Substitutions in an antibody Fv against a Kordiimonas protein

The target was the fused DSP-PTPase phosphatase/NAD kinase-like protein from Kordiimonas sp., possibly a single domain of it.

Target sequence: MKWLLVICAVLFTANASLAQQSLPPLEVPNVRQPAPNLITGGHPTRSDLEALKDTGVTTLINLQGLEESSLDEAAIADELGLRYIALPVTSRNDLTFENAEKLDAALKLAEGPTFLHCASGNRVGALMALRAFHVQKMSPSEAMKVGAEAGLTSLTSTVDELISNAREEK

Starting Fv, with heavy (H:) and light (L:) chains each numbered sequentially: VH: EVQLVESGGGLVQPGGSLRLSCAASGFTFTRYYMHWVRQAPGKGLEWVGWIDPKNGDTDYADSVKGRFTISADTSKNTAYLQMNSLRAEDTAVYYCARSLRGQFDFHYWGQGTLVTVSS VL: DIQMTQSPSSLSASVGDRVTITCRASQDIDRGLAWYQQKPGKAPKLLIYSAILHNSGVPSRFSGSGSGTDFTLTISSLQPEDFATYYCQQYYSSRSTFGQGTKVEIK

The two are predicted to dock like this:
């Protein structure tokens, strides 16, 4: 009885996510798909945003600062009818558990396939690791794996230090 | 640049009618909901109603239901508030606001138009 | 409809003060709450949406917190331009409702 109900719930959940089955050809650096409804990477072109919309993306989350790109992504999102969430993470001081909570709120607000990006994808991976540790209560090693799957590379030691410091404070 | 410009406010007698307009520019009109929010002098904000311009779906606050009608002309990128059977308590500044389809937080607002219902 | 109770209705404060405004929903609204700032003769401006997310260009001294039924807007160090009326709005349902407002006045 309970196993059959679980199977039915899983099937309904899987059907809800079918709009995002494969990635289109993109010029996005460091593109990853760590979850069925989540695409991560670096800065997009206008052509990338149009392709992402055509594959069913409904939400953009941009970790870049206002002056970090010449692309007016907010205006393009308005043209395309996409939800646009700005969550600037412009320096190592912005890699915080508070911003991980904001990322979690943004991801939960997204009611469909989401593109989460920065310049290279590295800050995306960093904040995803912090979210995994702080919000999702994963172990440090599991959180770092989540970060790596979402594009964490050069900020690995920074994130490891932040997580280690939080554990010392309990 | 997103812009919302209300017009059509003025003085009207109780029981009268008035039509407000909200001219929209800088975005694809049918991809968003349009809302009316009002504010009586010295009072707080009150949601009046919304329209989905793509399909014409609407909803209204109980205080105005049956008296007010929201419509949209997608060829003019304009939403309308038709107000009938006006009462003194309908005296307010009327704002239009925009949200994403299926969302109801208001990232963009017009500057408002004053409606005064008085003898 | 969902009722929003905002507290206090007014407060007096000085530049540099930490100001806290609360909003209570009559039922669980998850994070479907926004905060607006309004100055006399002007349209409201969105400050915070989804209870904790900043609208573009909003200074970091503004912060939102809470989920469920109890929500807080905090101004960590009040500035001269922050004297205004603040409203919460639930948008968990399509029939949105506002708190009655909190007027922040200079002491």

All structures and outcomes here came from computational prediction, and none was measured in a laboratory.

1. Once L:Y49E was made, the binder was predicted to grip the target more loosely than the starting design did. The framework residue L:Tyr49 had rested against target Leu109, and with glutamate there the Fv could not be placed reliably. A charged carboxylate was probably a poor replacement for an aromatic ring beside leucine.

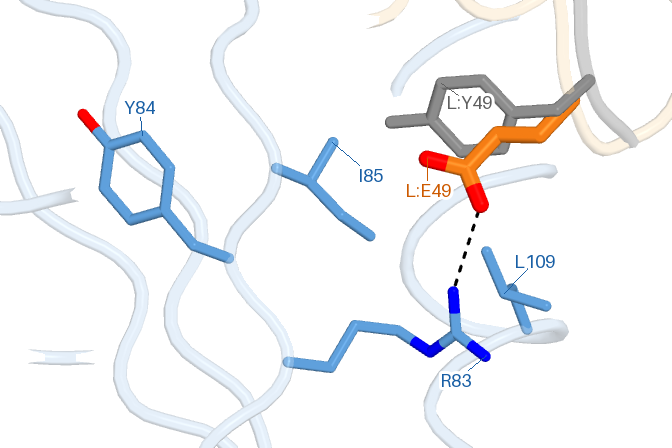
L:Y49E with target Arg83, Tyr84, Ile85 and Leu109, showing the old side chain in gray, the new one in orange and target residues in blue. The close-ups each come from a single predicted structure, whose polar contacts are dashed; the text goes by what most predictions agree on, which may be fewer bonds.

2. Relative to the starting design, H:R98Y was expected to bind worse. H:Arg98 in CDR-H3 had formed a salt bridge with target Asp78, and the mutant had no dependable binding position. Tyrosine could offer a hydrogen bond but no positive charge, which likely explained the decline.

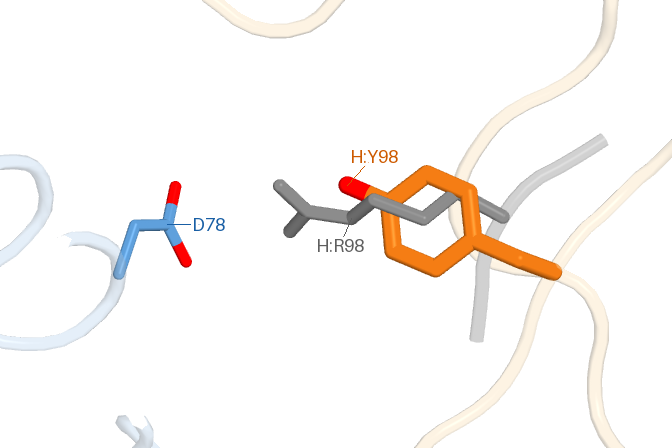
H:R98Y with target Asp78.

3. With L:Y91F, predicted binding improved greatly over the starting design. L:Tyr91 in CDR-L3 had made no consistent contact, whereas phenylalanine lay against target Leu109. Removing the hydroxyl plausibly made the ring a better neighbor for this nonpolar helix residue. Although H:Gln103 stopped packing against target Arg83, the mutant became the best design so far.

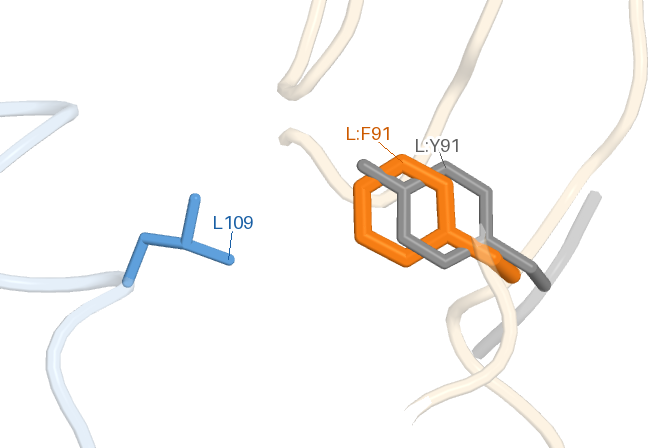
L:Y91F with target Leu109.

4. Modelled binding under H:R31F was much improved, and this substitution was also carried forward. H:Arg31 in CDR-H1 had hydrogen-bonded to the backbone of target Glu79 and Leu80, but sat near the positive charge of target Lys53. Phenylalanine gave up those bonds and extended the packing from target Leu80 and Gly81 to Glu79, while L:His54 gained a hydrogen bond to target Lys102. Relief of charge repulsion probably contributed.

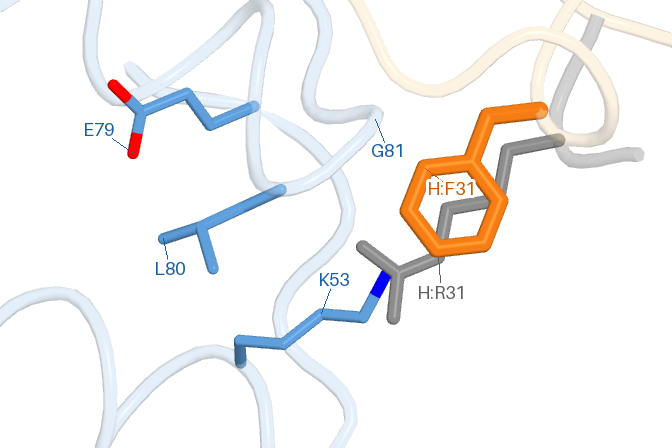
H:R31F with target Lys53, Glu79, Leu80 and Gly81.

5. The H:R98L mutant was computed to bind far more weakly than the best design so far. Leucine could not replace the salt bridge from H:Arg98 to target Asp78, and no credible arrangement of the complex emerged. Both an aromatic and an aliphatic replacement had now fared poorly, suggesting a need for arginine's charge and reach.

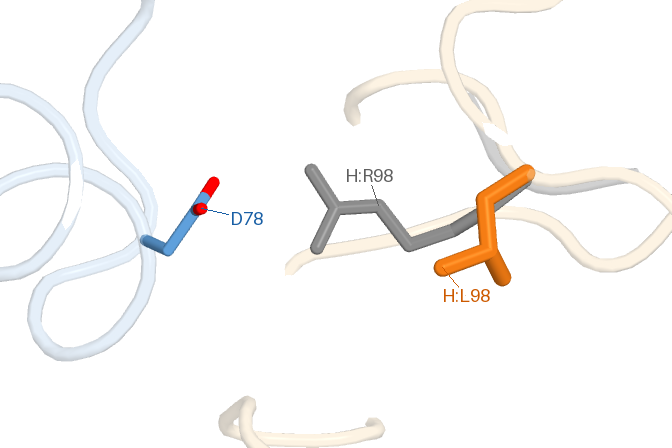
H:R98L laid onto the earlier design's pose, with target Asp78.

6. Following L:L53Y, the target was predicted to be bound far worse than by the best design so far. L:Leu53 in CDR-L2 had nestled against Lys102, Ala105 and Ala106 on a target helix. With tyrosine, the placement of the Fv became uncertain, perhaps because the larger, polar-tipped ring did not fit that surface.

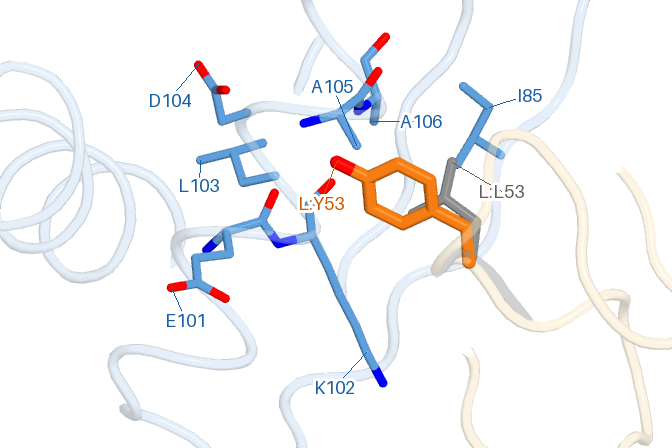
L:L53Y laid onto the earlier design's pose, with target Ile85 and Glu101 through Ala106.

7. Once L:L53D was made, the binder was expected to hold the target much more loosely than the best design so far did. The contacts of L:Leu53 with the target helix gave way to a poorly defined complex. Aspartate would have had to shed water to approach target Ala105 and Ala106, a cost that nearby target Lys102 apparently did not offset.

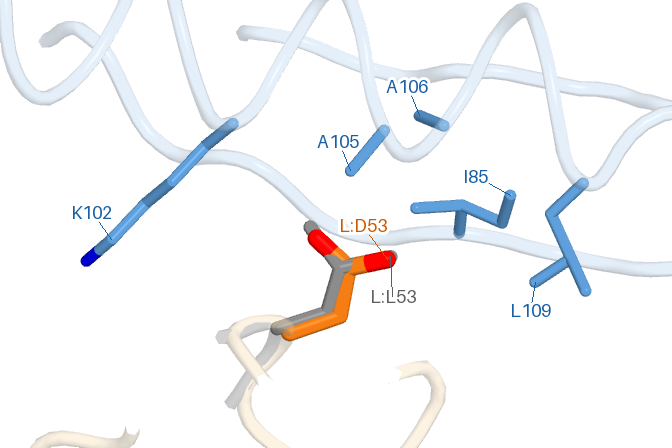
L:L53D laid onto the earlier design's pose, with target Ile85, Lys102, Ala105, Ala106 and Leu109.

8. Relative to the best design so far, L:L53F was predicted to bind far worse. Phenylalanine kept leucine's contacts with target Ala105 and Ala106, lost Lys102, and reached Ile85 and Leu109. Elsewhere, H:Gln103, L:Tyr49 and L:Ser50 gained contacts, but L:Ile52 left target Glu101 and Ala105, and H:Thr28 lost its hydrogen bond to the target Glu79 backbone. The ring seemed to force a rearrangement whose new contacts did not repay those lost.

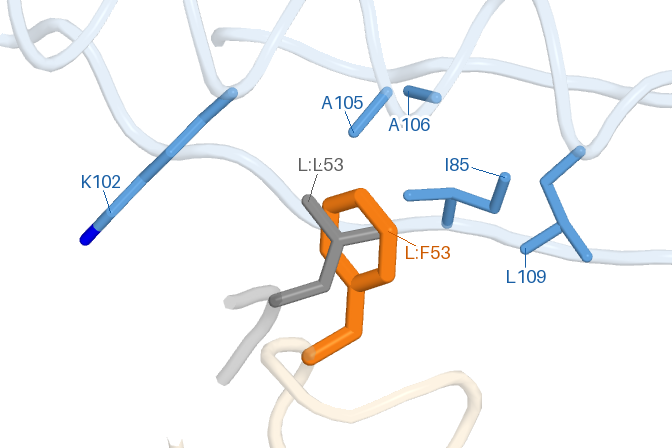
L:L53F with target Ile85, Lys102, Ala105, Ala106 and Leu109.

9. With H:L100I, computed binding deteriorated relative to the best design so far. H:Leu100 in CDR-H3 had covered target Gly81, Leu82 and Arg83, while isoleucine reached only Arg83. H:Gln103, H:His107 and L:Tyr49 gained contacts with that arginine, but L:His54 lost its bond to target Lys102. Branching closer to the backbone probably suited this stretch less well.

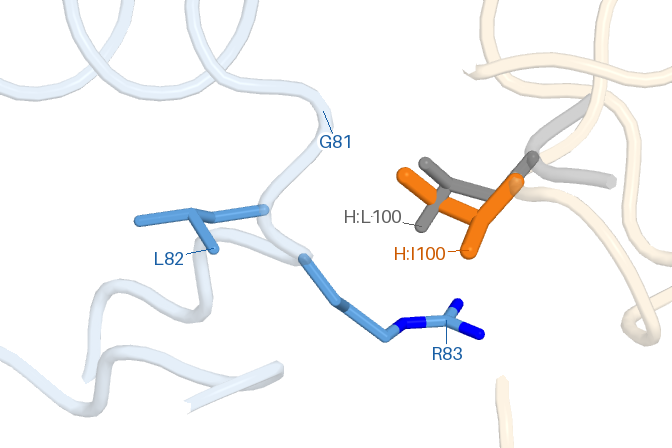
H:L100I with target Gly81, Leu82 and Arg83.

10. Predicted binding under L:L53I was severely impaired. Where leucine had met target Lys102, Ala105 and Ala106, isoleucine made no lasting contact, and the Fv shifted on the target. Since the two side chains were alike in size and hydrophobicity, the position appeared to depend on leucine's particular shape.

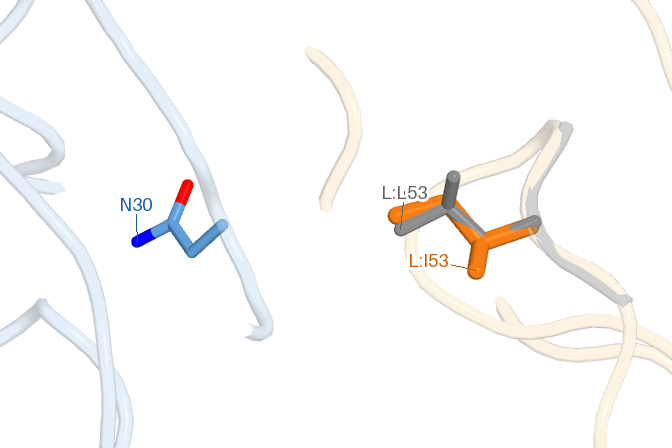
L:L53I with target Asn30, with the earlier binder laid onto the new pose.

11. The mutant combining H:Y32F and H:S99T was modelled to bind more strongly than the best design so far, and replaced it. H:Tyr32 in CDR-H1 had hydrogen-bonded to the backbone of target Asp78. Phenylalanine instead packed against target Asp78 and Gly81, and H:Thr28 gained a backbone-to-backbone hydrogen bond with Asp78. In CDR-H3, neither H:Ser99 nor H:Thr99 touched the target consistently. CDR-H1 may have settled more snugly, but neither substitution was tried alone, so the gain belonged to the pair.

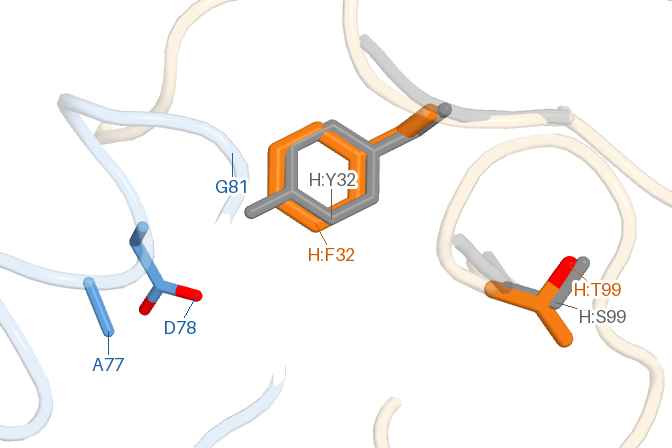
H:Y32F and H:S99T with target Ala77, Asp78 and Gly81.

12. Following H:F31H, the target was expected to be bound about as well as by the best design so far, so H:Phe31 stayed. Histidine kept the packing against target Leu80 and Gly81 and hydrogen-bonded to the backbone of Glu79 and Gly81. Meanwhile, H:Phe27 lost contact with target Asp78, and H:Thr28 lost its bonds to target Asp78 and Glu79. Gains and losses appeared to cancel.

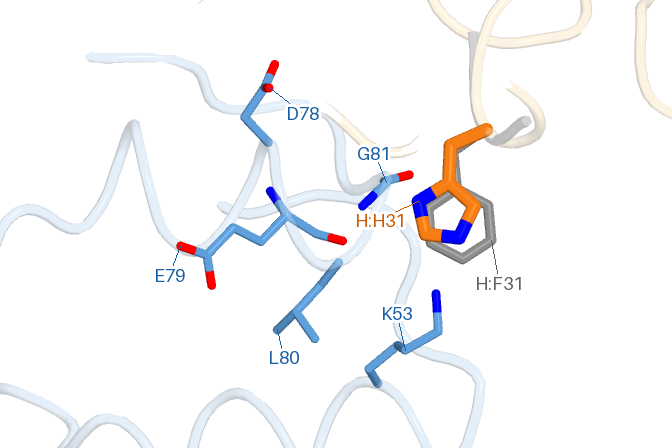
H:F31H with target Lys53, Asp78, Glu79, Leu80 and Gly81.

13. Once L:L53S and L:Y92S were made, the predicted grip was far looser than that of the best design so far. L:Leu53 had sat against the target helix, while L:Tyr92 in CDR-L3 had only grazed target Lys2 and Trp3. The mutant could not be positioned with confidence. Earlier mutants made the missing leucine the likelier cause, although this pair did not separate the effects.

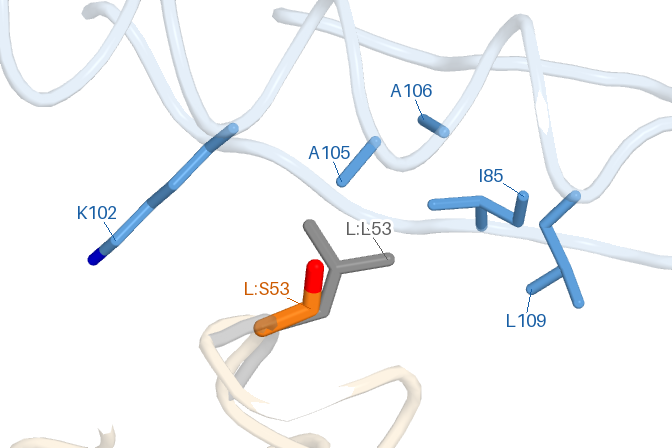
L:L53S laid onto the earlier design's pose, with target Ile85, Lys102, Ala105, Ala106 and Leu109.

14. Relative to the best design so far, L:S56R with L:Y92N was predicted to bind about the same, and neither was kept. L:Ser56 in CDR-L2 had brushed target Ala86, whereas the longer arginine lay against target Tyr84 and Ala86. L:Asn92 lost tyrosine's faint contact with target Lys2 and Trp3. Either both positions mattered little or their effects balanced.

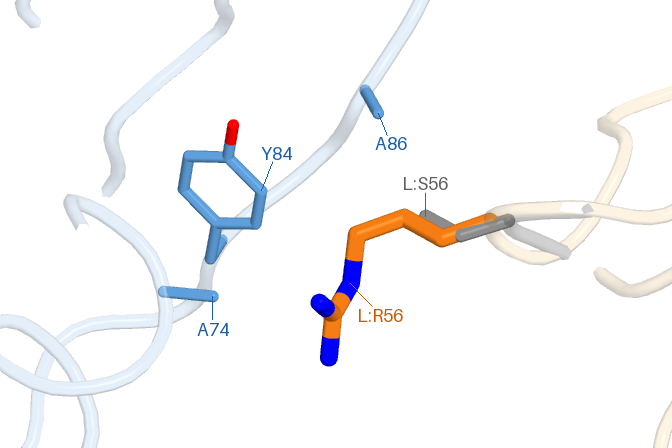
L:S56R with target Ala74, Tyr84 and Ala86.

15. Computed binding under H:F31Y was essentially preserved, and phenylalanine was again retained. Tyrosine covered target Glu79, Leu80 and Gly81 just as H:Phe31 had, with no new bond from its hydroxyl. Together with the histidine mutant, this suggested that several largely uncharged rings could serve here.

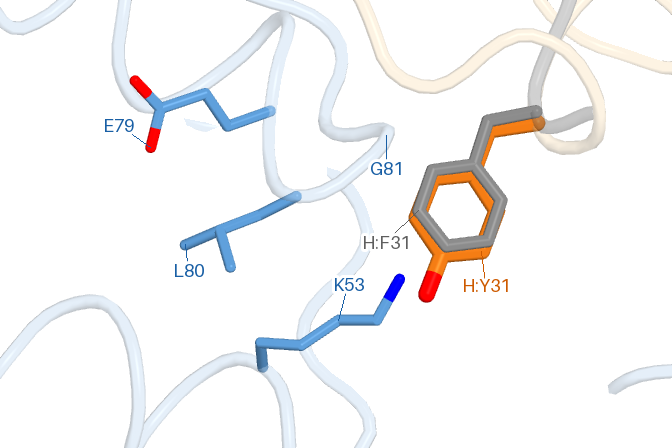
H:F31Y with target Lys53, Glu79, Leu80 and Gly81.

16. The H:D105N mutant was predicted to bind much more weakly than the best design so far. H:Asp105 in CDR-H3 had formed a salt bridge with target Arg83. Asparagine made no stable contact, and the backbone bond between H:Thr28 and target Asp78 also disappeared. Because asparagine nearly matched aspartate in shape, the negative charge was probably what mattered.

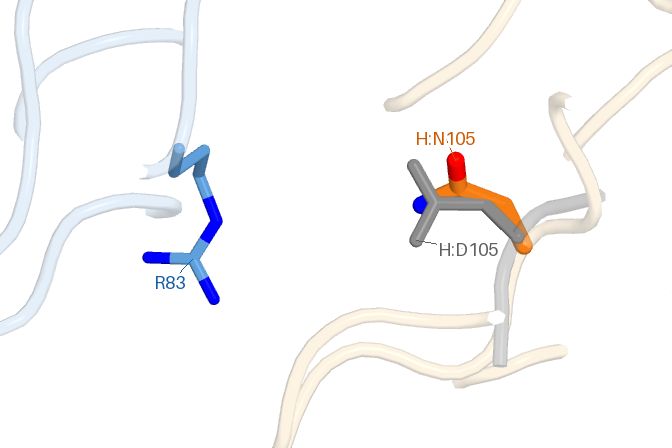
H:D105N with target Arg83.

17. Following H:D105N together with H:Y108F, the target was expected to be bound far worse than by the best design so far. The salt bridge to target Arg83 was again absent, and H:Phe27 and H:Thr28 lost contacts with target Asp78. In CDR-H3, H:Phe108 only skimmed that aspartate, as tyrosine had. H:D105N alone had sufficed for a large decline, and H:Y108F did not rescue it.

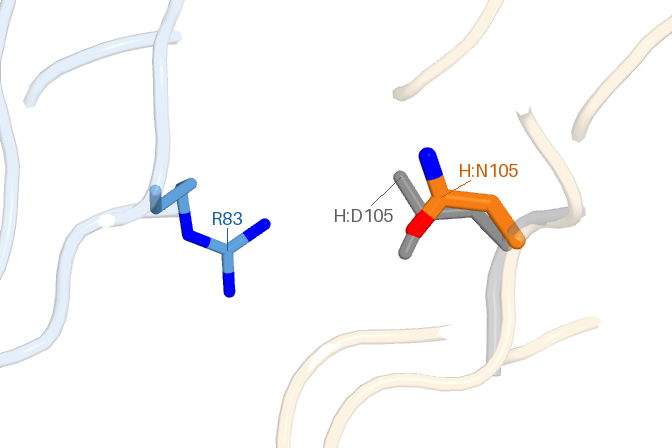
H:D105N in the double mutant, with target Arg83.

The best design overall was mutant 11, which carried L:Y91F, H:R31F, H:Y32F and H:S99T. It was predicted to bind far better than the starting design, and its interface was modelled with confidence.

Final sequence: VH: EVQLVESGGGLVQPGGSLRLSCAASGFTFTFFYMHWVRQAPGKGLEWVGWIDPKNGDTDYADSVKGRFTISADTSKNTAYLQMNSLRAEDTAVYYCARTLRGQFDFHYWGQGTLVTVSS VL: DIQMTQSPSSLSASVGDRVTITCRASQDIDRGLAWYQQKPGKAPKLLIYSAILHNSGVPSRFSGSGSGTDFTLTISSLQPEDFATYYCQQFYSSRSTFGQGTKVEIK

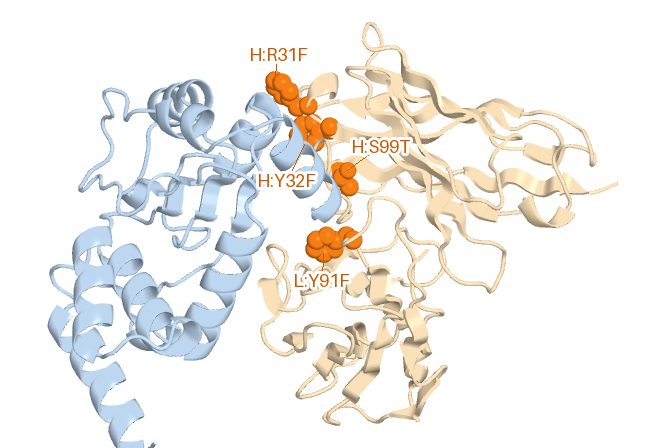
The whole final complex, with the target in pale blue, the binder in pale orange and side chains that differ from the start as orange spheres.

On the heavy chain, the predictions favored complementary charges: H:Arg98 facing target Asp78, and H:Asp105 facing target Arg83, which H:Gln103 also hydrogen-bonded. H:Leu100 suited target Gly81 through Arg83 better than isoleucine did. Over target Glu79 through Gly81, a ring was preferred at H:31, with phenylalanine, tyrosine and histidine about equal. H:Phe32 and H:Thr99 were favored as a pair, alongside hydrogen bonds from H:Thr28 to the target backbone.

On the light chain, the predictions favored closely fitting nonpolar contacts along the target helix: L:Leu53 against Lys102, Ala105 and Ala106, and the rings of L:Tyr49 and L:Phe91 against Leu109. They argued against neutralizing either heavy-chain salt bridge, placing arginine at H:31 near target Lys53, putting glutamate at L:49 or restoring the hydroxyl at L:91. Most consistently, they disfavored replacing L:Leu53, even with another hydrophobic side chain.